# Side-chain changes in a nanobody against a Kosmotoga restriction endonuclease domain-containing protein

Target sequence: MNLEPNNEKPKIEESLVKGIASALQKAPIRSAERIYLSDLWVITSLPEDLIIEVLSKNIFELPEGVKCVIDDRHRKKRVIYPKDQKNNVENGKHDQSDN

Starting nanobody (VHH): QVQLQESGGGLVQAGGSLRLSCAASGRTDIVKSMGWFRQAPGKEREFVAAVLLKGGTTYYADSVKGRFTISRDNAKNTVFLQMNSLKPEDTAVYYCAGGRYPFASPNEDLYDYWGKGTQVTVSS

Backbone model:
Amino acid sequence: MNLEPNNEKPKIEESLVKGIASALQKAPIRSAERIYLSDLWVITSLPEDLIIEVLSKNIFELPEGVKCVIDDRHRKKRVIYPKDQKNNVENGKHDQSDN
Amino acid sequence: QVQLQESGGGLVQAGGSLRLSCAASGRTDIVKSMGWFRQAPGKEREFVAAVLLKGGTTYYADSVKGRFTISRDNAKNTVFLQMNSLKPEDTAVYYCAGGRYPFASPNEDLYDYWGKGTQVTVSS
């Protein structure tokens, strides 16, 4: 019997979400008010793709002075949090001088 | 020890609007997130919307995006759900949920406190 649905997964997910929430509060604040994914990996010891998945499925309070979390594994750094959620007022100008 | 009390449910015609309130009492200083879930008869409870009380970041289920707005009044420890363009499939008991960690989730198991629910019925 190898396919018993197990409904105890909330405990593991709870630990992951809490761990990432804690790491967001501890991570170094990088230039332009950012937290790097690689710093979250160092703090949590979680695989970076798992961190990205958890960030995409939940909302987290960011520390004061932090605007976003960046995937810094690649030359083109990408915002991975906040999740890009279309609002009705999202349409804008081209002016995005990220600070 | 936190208590959540929903109010504002009722009967409304399709296309109409309704505003739910959830007031938190007790140790409200430990509540960091609040959200709404709903359960229709014979269905599992599903996520509707959540808000982080610090900063006000919100998150919505796809089925309600653009129609529902979650908001907060931190001075009164209250969150609201403004429901516009209501459809019969929005008929459910709506539950307020609260969490004591600085995150919010569509996963109901990540919330620590629950209200008893308020009925919303949308008639054709």

The site on this Kosmotoga protein has a helical face, including Pro10, Glu13, Glu14, Val17, Lys18 and Ala21, and a loop running from Asn58 to Glu61. The nanobody's CDR3 spans both, while CDR2 lies against the loop. Numbering is sequential along each chain and follows no antibody scheme.

Every structure here, and every gain, loss or neutral effect, is a computational estimate rather than a measurement. Each trial is compared with the parent, the best design so far, and only changes that improve on it are carried forward.

## Trial 1: Pro102→Tyr

Pro102 in CDR3 rests against target Glu61, and their backbones share a hydrogen bond. The Tyr variant, set against the parent, is predicted to be a far weaker binder. It has no reliable pose, and the aromatic ring may simply be too bulky here.

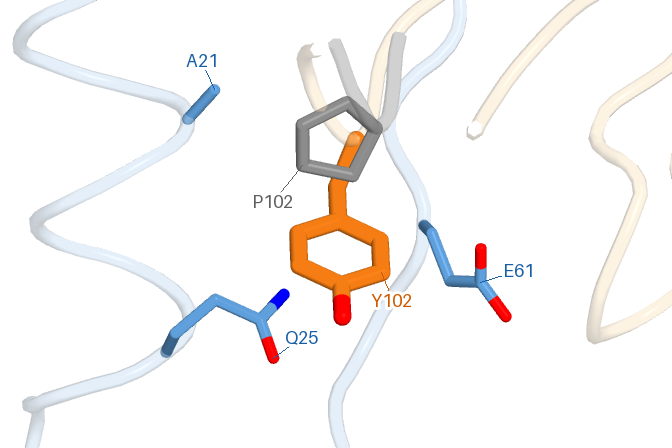
Pro102→Tyr near target Ala21, Gln25 and Glu61, with the old side chain gray, the new one orange and target residues blue. In every panel, a dashed line is a polar contact in that particular model; the description keeps to bonds found in a majority of the models.

## Trial 2: Phe103→Tyr

Phe103 in CDR3 sits among target Val17, Lys18, Ala21 and Phe60. Judged against the parent, Tyr confers diminished predicted binding. The ring keeps those neighbors, so the likely cost is placing a hydroxyl in a mostly nonpolar pocket. Binder Asp109 also comes close to the like-charged target Glu14.

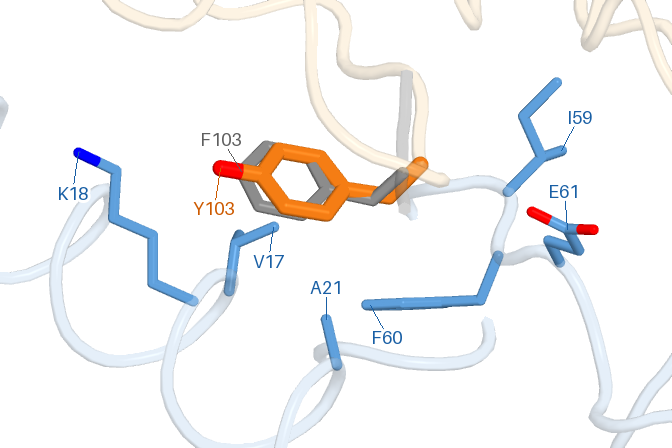
Phe103→Tyr among target Val17, Lys18, Ala21 and Phe60.

## Trial 3: Tyr101→Ala/Asp109→Val

In CDR3, Tyr101 lies against target Lys18 and hydrogen-bonds to it, while Asp109 touches target Pro10. With both changes in place, computed binding is far weaker than for the parent. Neither new residue holds a steady contact, and the nanobody shifts. Lost contacts probably matter, but the two effects cannot be separated.

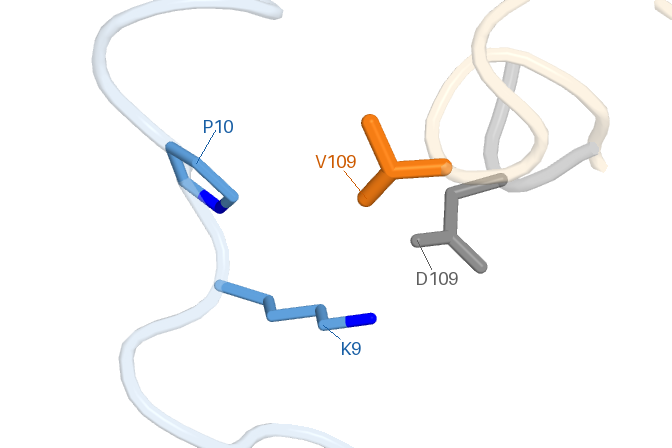
Asp109→Val with target Lys9 and Pro10.

## Trial 4: Asn107→Gly

Asn107 in CDR3 contacts target Glu13 and hydrogen-bonds to it. The Gly variant is modelled as a much weaker binder than the parent. No dependable pose emerges. Glycine removes the amide and adds flexibility, and either could unsettle the loop.

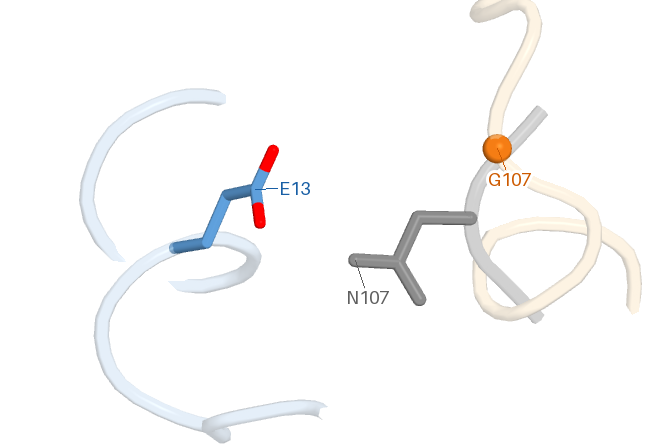
Asn107→Gly beside target Glu13.

## Trial 5: Asp109→Pro/Leu110→Phe

Asp109 meets target Pro10, and its CDR3 neighbor Leu110 covers target Glu14 and Val17. Relative to the parent, the pair confers greatly diminished predicted binding. Pro109 now touches target Glu14, and Phe110 reaches target Glu14, Val17 and Lys18. These contacts do not explain the loss, though backbone strain or crowding might.

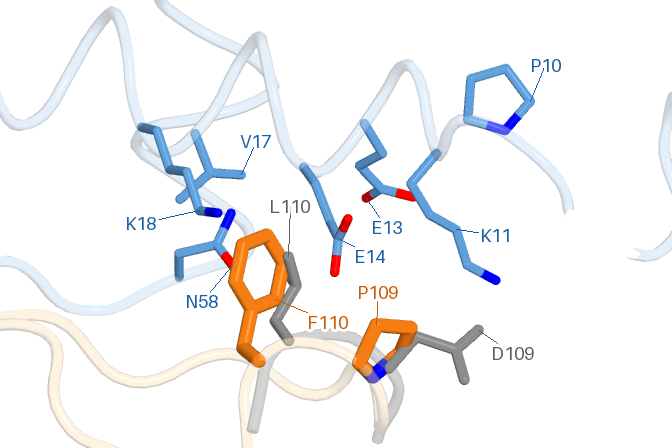
Asp109→Pro/Leu110→Phe with target Pro10, Glu14, Val17 and Lys18.

## Trial 6: Tyr59→Lys/Ala104→Leu

Tyr59 in CDR2 leans on target Ile59 and Lys83. Ala104 in CDR3 touches the same Ile59 and pairs with its backbone. With these changes in place, binding is expected to be far weaker than for the parent. The pose is uncertain. Leucine could crowd the backbone pairing, or lysine could be a poor substitute for the ring.

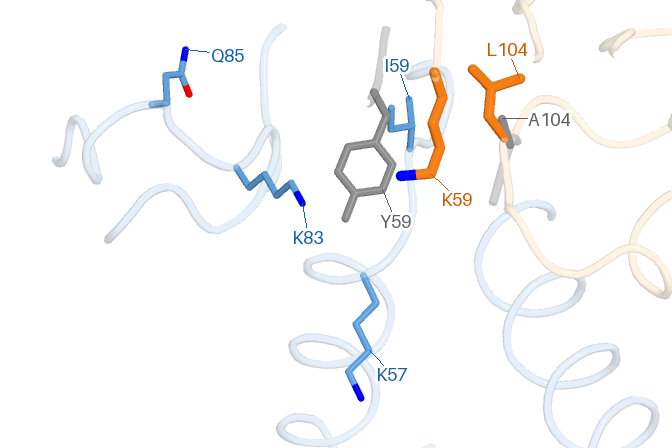
Tyr59→Lys/Ala104→Leu near target Lys57, Ile59 and Lys83.

## Trial 7: Lys54→Ile/Tyr101→Gln

Lys54 in CDR2 forms a salt bridge with target Glu61, and Tyr101 hydrogen-bonds to target Lys18. This variant, set against the parent, is a weaker binder in the prediction. Ile54 and Gln101 only graze those partners, so looser contact at either position may be responsible.

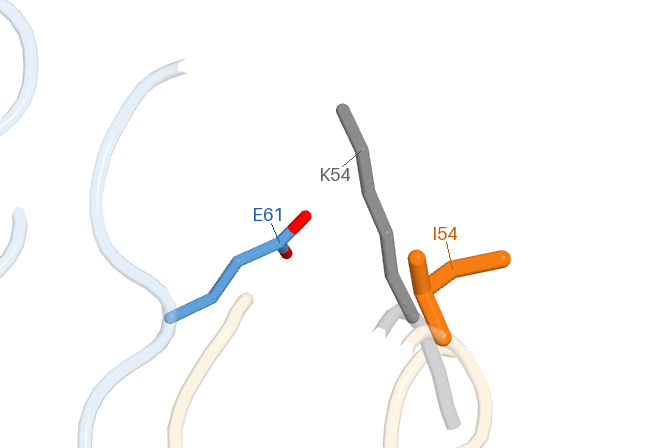
Lys54→Ile beside target Glu61.

## Trial 8: Leu52→Tyr/Phe103→Tyr

Leu52 in CDR2 lies across target Ile59, Phe60 and Glu61, and Phe103 occupies the pocket between the target's helix and loop. Judged against the parent, the pair confers sharply diminished computed binding. No convincing pose is found. Tyr103 alone costs less, which suggests that Tyr52 adds a penalty, perhaps through its bulk.

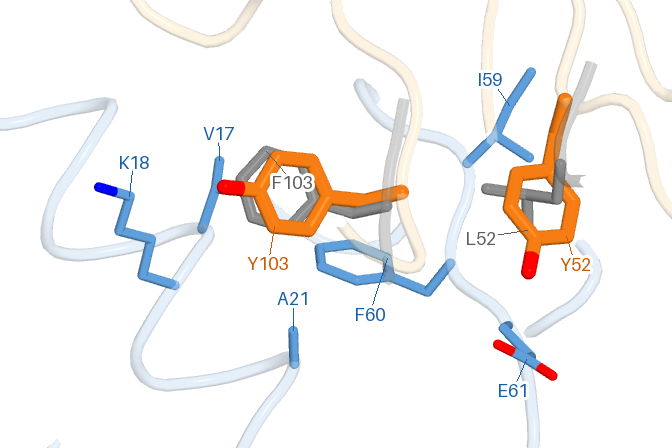
Leu52→Tyr/Phe103→Tyr with target Val17, Ala21, Ile59, Phe60 and Glu61.

## Trial 9: Thr57→Glu/Phe103→Tyr

Thr57 in CDR2 touches target Ile59, while Phe103 fills its pocket. With both replaced, predicted binding is weaker than for the parent. Tyr103 keeps the pocket contacts, but Glu57 hardly reaches target Ile59. The pose moves, and binder Asn107 trades its hydrogen bond to target Glu13 for one to the backbone of target Ile12. Tyr103 alone gives a similar outcome, leaving the role of Glu57 unclear.

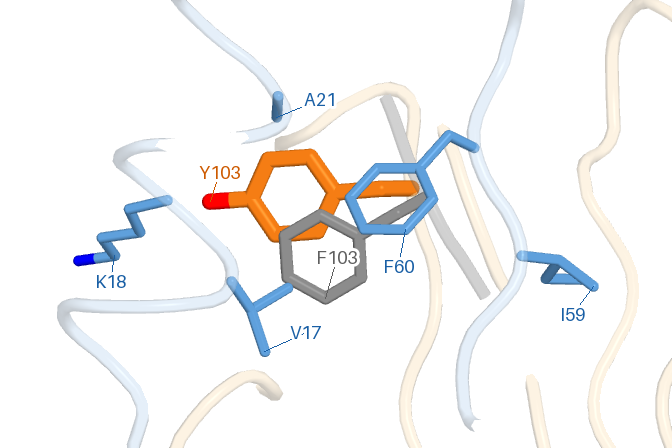
Phe103→Tyr with target Val17, Lys18, Ala21, Ile59 and Phe60.

## Trial 10: Thr58→Gln/Asp109→Asn

Thr58 in CDR2 only brushes target Ile59 and Gln85, and Asp109 rests on target Pro10. The variant is predicted to be a stronger binder than the parent, and both changes are carried forward.

Gln58 stays peripheral, Asn109 lies against target Glu14, and binder Tyr59 gains a hydrogen bond to the backbone of target Lys57. A plausible reason for the gain is that asparagine keeps aspartate's size and polarity while removing a negative charge near an acidic stretch of helix.

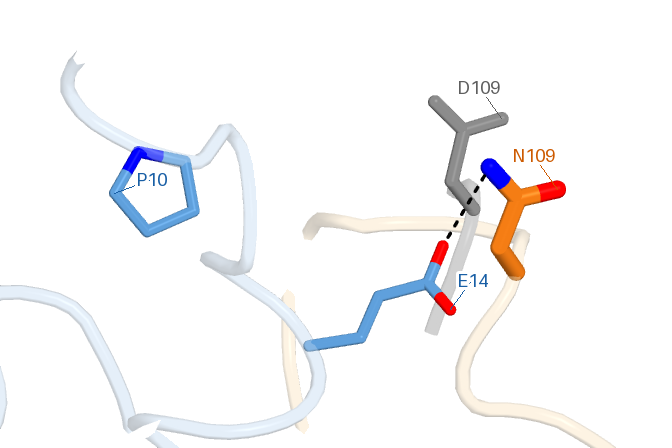
Asp109→Asn near target Pro10 and Glu14.

## Trial 11: Gln58→Thr

This change restores threonine where Gln58 skims target Ile59. Judged against the new parent, it confers essentially no change in predicted binding, so Gln58 stays. Thr58 is just as peripheral. The variant differs from the start only by Asn109, which points to that residue as the source of the preceding gain. The binder's Lys54 salt bridge and Tyr59 hydrogen bond both disappear without evident cost.

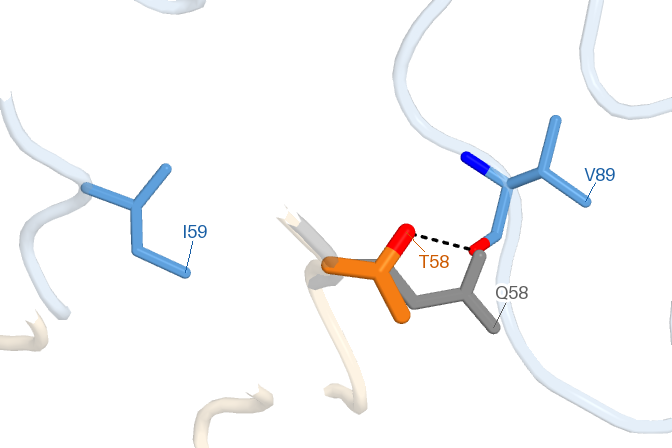
Gln58→Thr near target Ile59 and Val89, with the old binder laid onto the new pose.

## Trial 12: Lys54→Gly

Lys54 lies along target Glu61 and pairs with its charge. With Gly in place, modelled binding is far weaker than for the parent. The nanobody cannot be placed with confidence. Since the salt bridge looks dispensable in trial 11, lost packing or a floppier CDR2 seems the likelier cause.

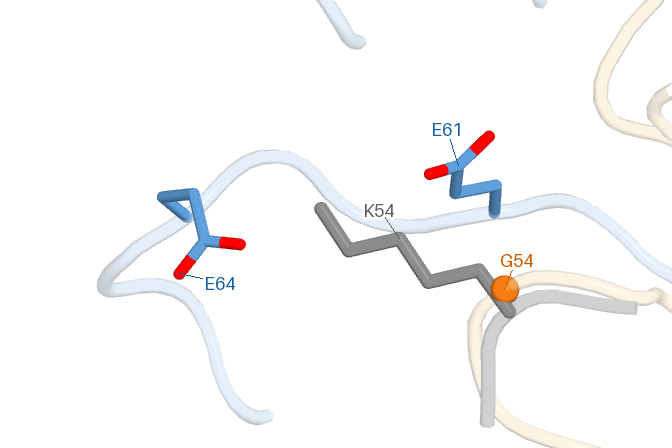
Lys54→Gly near target Glu61 and Glu64, with the variant laid onto the parent's pose.

## Trial 13: Phe103→Leu

Phe103 contacts target Val17, Lys18, Ala21 and Phe60. The Leu variant, set against the parent, is computed to be a far weaker binder. Leucine loses touch with target Lys18, the pose shifts, and binder Tyr59 parts from target Lys57. Hydrophobicity alone appears insufficient, and the pocket probably needs the broad, flat ring.

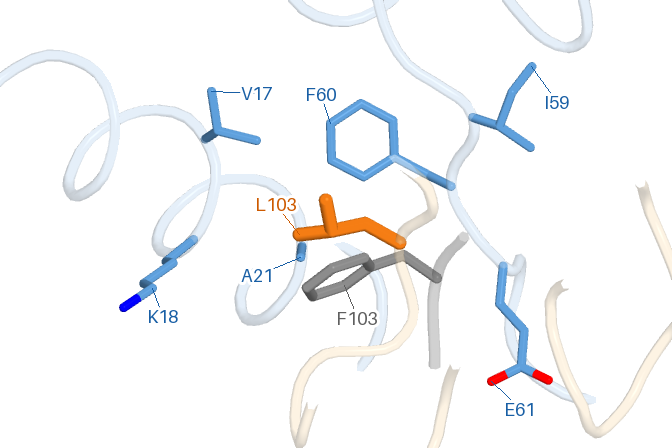
Phe103→Leu among target Val17, Lys18, Ala21 and Phe60.

## Trial 14: Pro106→Glu

Pro106 in CDR3 makes glancing contact with target Lys57 and Asn58. Compared with the parent, Glu confers diminished predicted binding. Its contacts are equally faint and do not explain the result. Proline may help by holding CDR3 in shape.

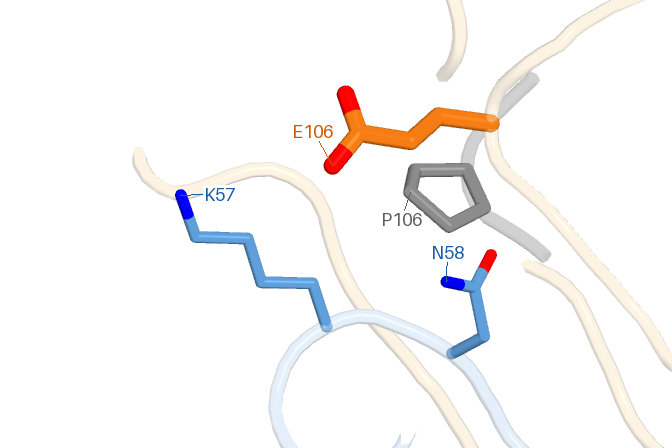
Pro106→Glu near target Lys57 and Asn58.

## Trial 15: Pro102→Leu

Pro102 touches target Glu61 and pairs with its backbone. With Leu in place, predicted binding is stronger than for the parent, and this variant becomes the new parent.

Leu102 keeps both interactions and also reaches target Gln25. In CDR2, the backbones of Lys54 and Gly55 now hydrogen-bond to target Glu61, while the Lys54 salt bridge and Tyr59 hydrogen bond are lost. Leucine probably fills space that proline leaves open and that the larger, stiffer tyrosine cannot fit.

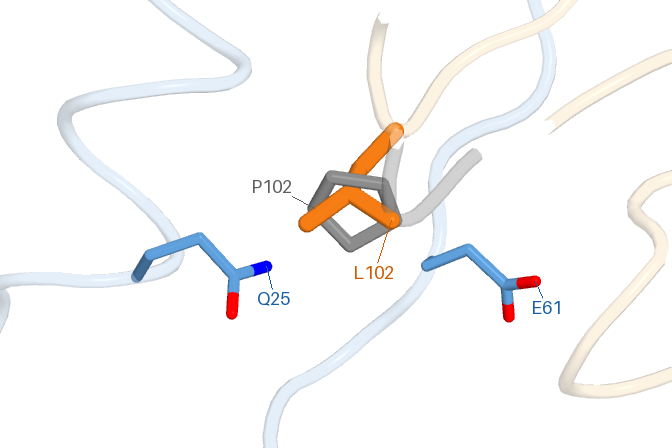
Pro102→Leu with target Gln25 and Glu61.

## Trial 16: Gln58→Thr

Gln58 still only brushes target Ile59, now with Leu102 present in the binder. The Thr variant is modelled as a roughly equivalent binder to the parent, which is retained. Thr58 makes the same marginal contact, suggesting again that either residue will do.

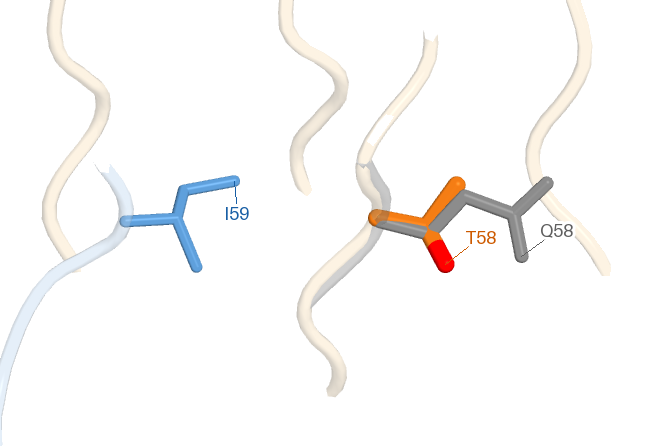
Gln58→Thr beside target Ile59, with the old binder laid onto the new pose.

## Trial 17: Lys32→Leu/Leu52→Glu

Lys32 in CDR1 grazes target Glu61, and Leu52 covers target Ile59 through Glu61. Judged against the parent, the pair confers greatly diminished predicted binding. There is no trustworthy pose. Adding an acid and removing a base near target Glu61 could cause repulsion, on top of lost packing, but neither change is isolated.

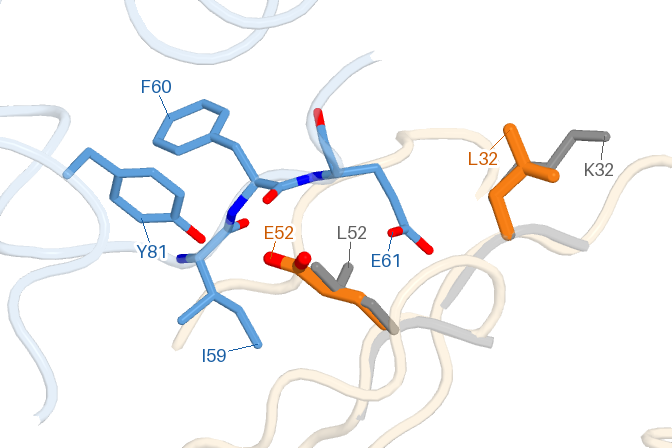
Lys32→Leu/Leu52→Glu near target Ile59, Phe60 and Glu61, with the variant laid onto the parent's pose.

## Trial 18: Leu52→Ile

Leu52, set against target Ile59, Phe60 and Glu61, is exchanged for its isomer. With Ile in place, computed binding is far weaker than for the parent. The pose is unresolved. Size and hydrophobicity hardly differ, so shape is the likely issue, as isoleucine branches closer to the backbone.

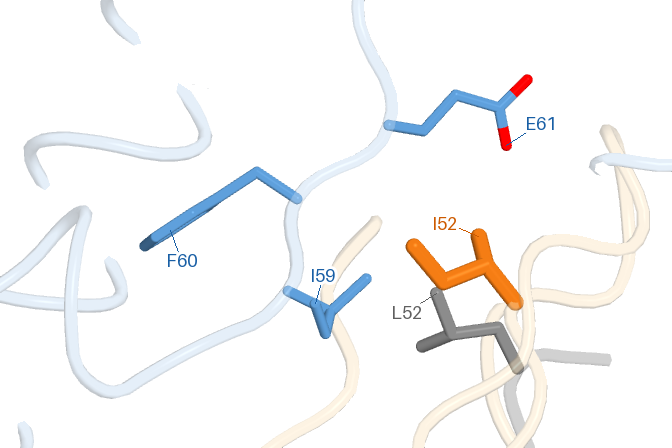
Leu52→Ile with target Ile59, Phe60 and Glu61.

## Trial 19: Asn109→Leu

In the current parent, Asn109 rests on target Pro10. The Leu variant is predicted to be a far weaker binder. No reliable pose is available to inspect, but a larger, nonpolar side chain may suit this acidic edge of the site poorly.

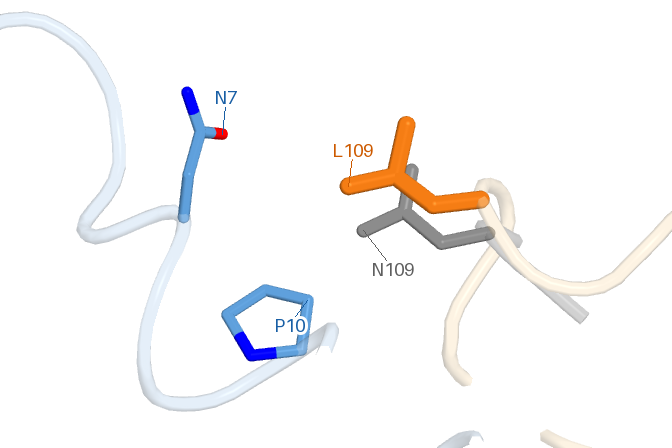
Asn109→Leu near target Asn7 and Pro10, with the variant laid onto the parent's pose.

## The resulting design

The best design carries Thr58→Gln/Pro102→Leu/Asp109→Asn. It is predicted to bind far better than the starting nanobody, with a confidently modelled interface.

Final sequence: QVQLQESGGGLVQAGGSLRLSCAASGRTDIVKSMGWFRQAPGKEREFVAAVLLKGGTQYYADSVKGRFTISRDNAKNTVFLQMNSLKPEDTAVYYCAGGRYLFASPNENLYDYWGKGTQVTVSS

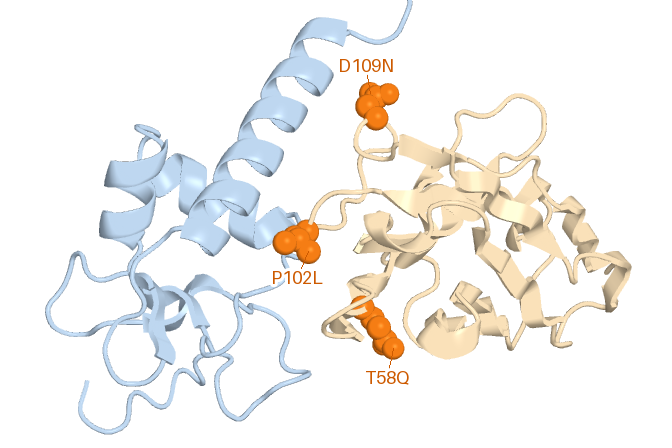
The whole final complex, with the target pale blue, the binder pale orange and side chains that differ from the start as orange spheres.

## What this target wants from a binder

The predictions favor a closely fitted nonpolar center. That means binder Phe103 between the target's helix and Phe60, Leu52 across the target loop, and Leu102 reaching target Gln25. Backbone hydrogen bonds from binder Leu102 and Ala104 to target Glu61 and Ile59 align CDR3 with that loop.

Around the center, they favor polar side chains on the binder: Asn107 at target Glu13, Lys54 along target Glu61, and a small neutral amide at 109. Pro106 is worth keeping, while position 58 accepts Thr or Gln. Binder Thr57, Tyr59, Tyr101, Ser105 and Leu110 also make contacts, but none is tested alone.

The predictions argue against Tyr or Leu at 103, Tyr at 102, glycine at 54 or 107, and an acid or leucine at 109. At position 52, even isoleucine is a poor substitute for leucine.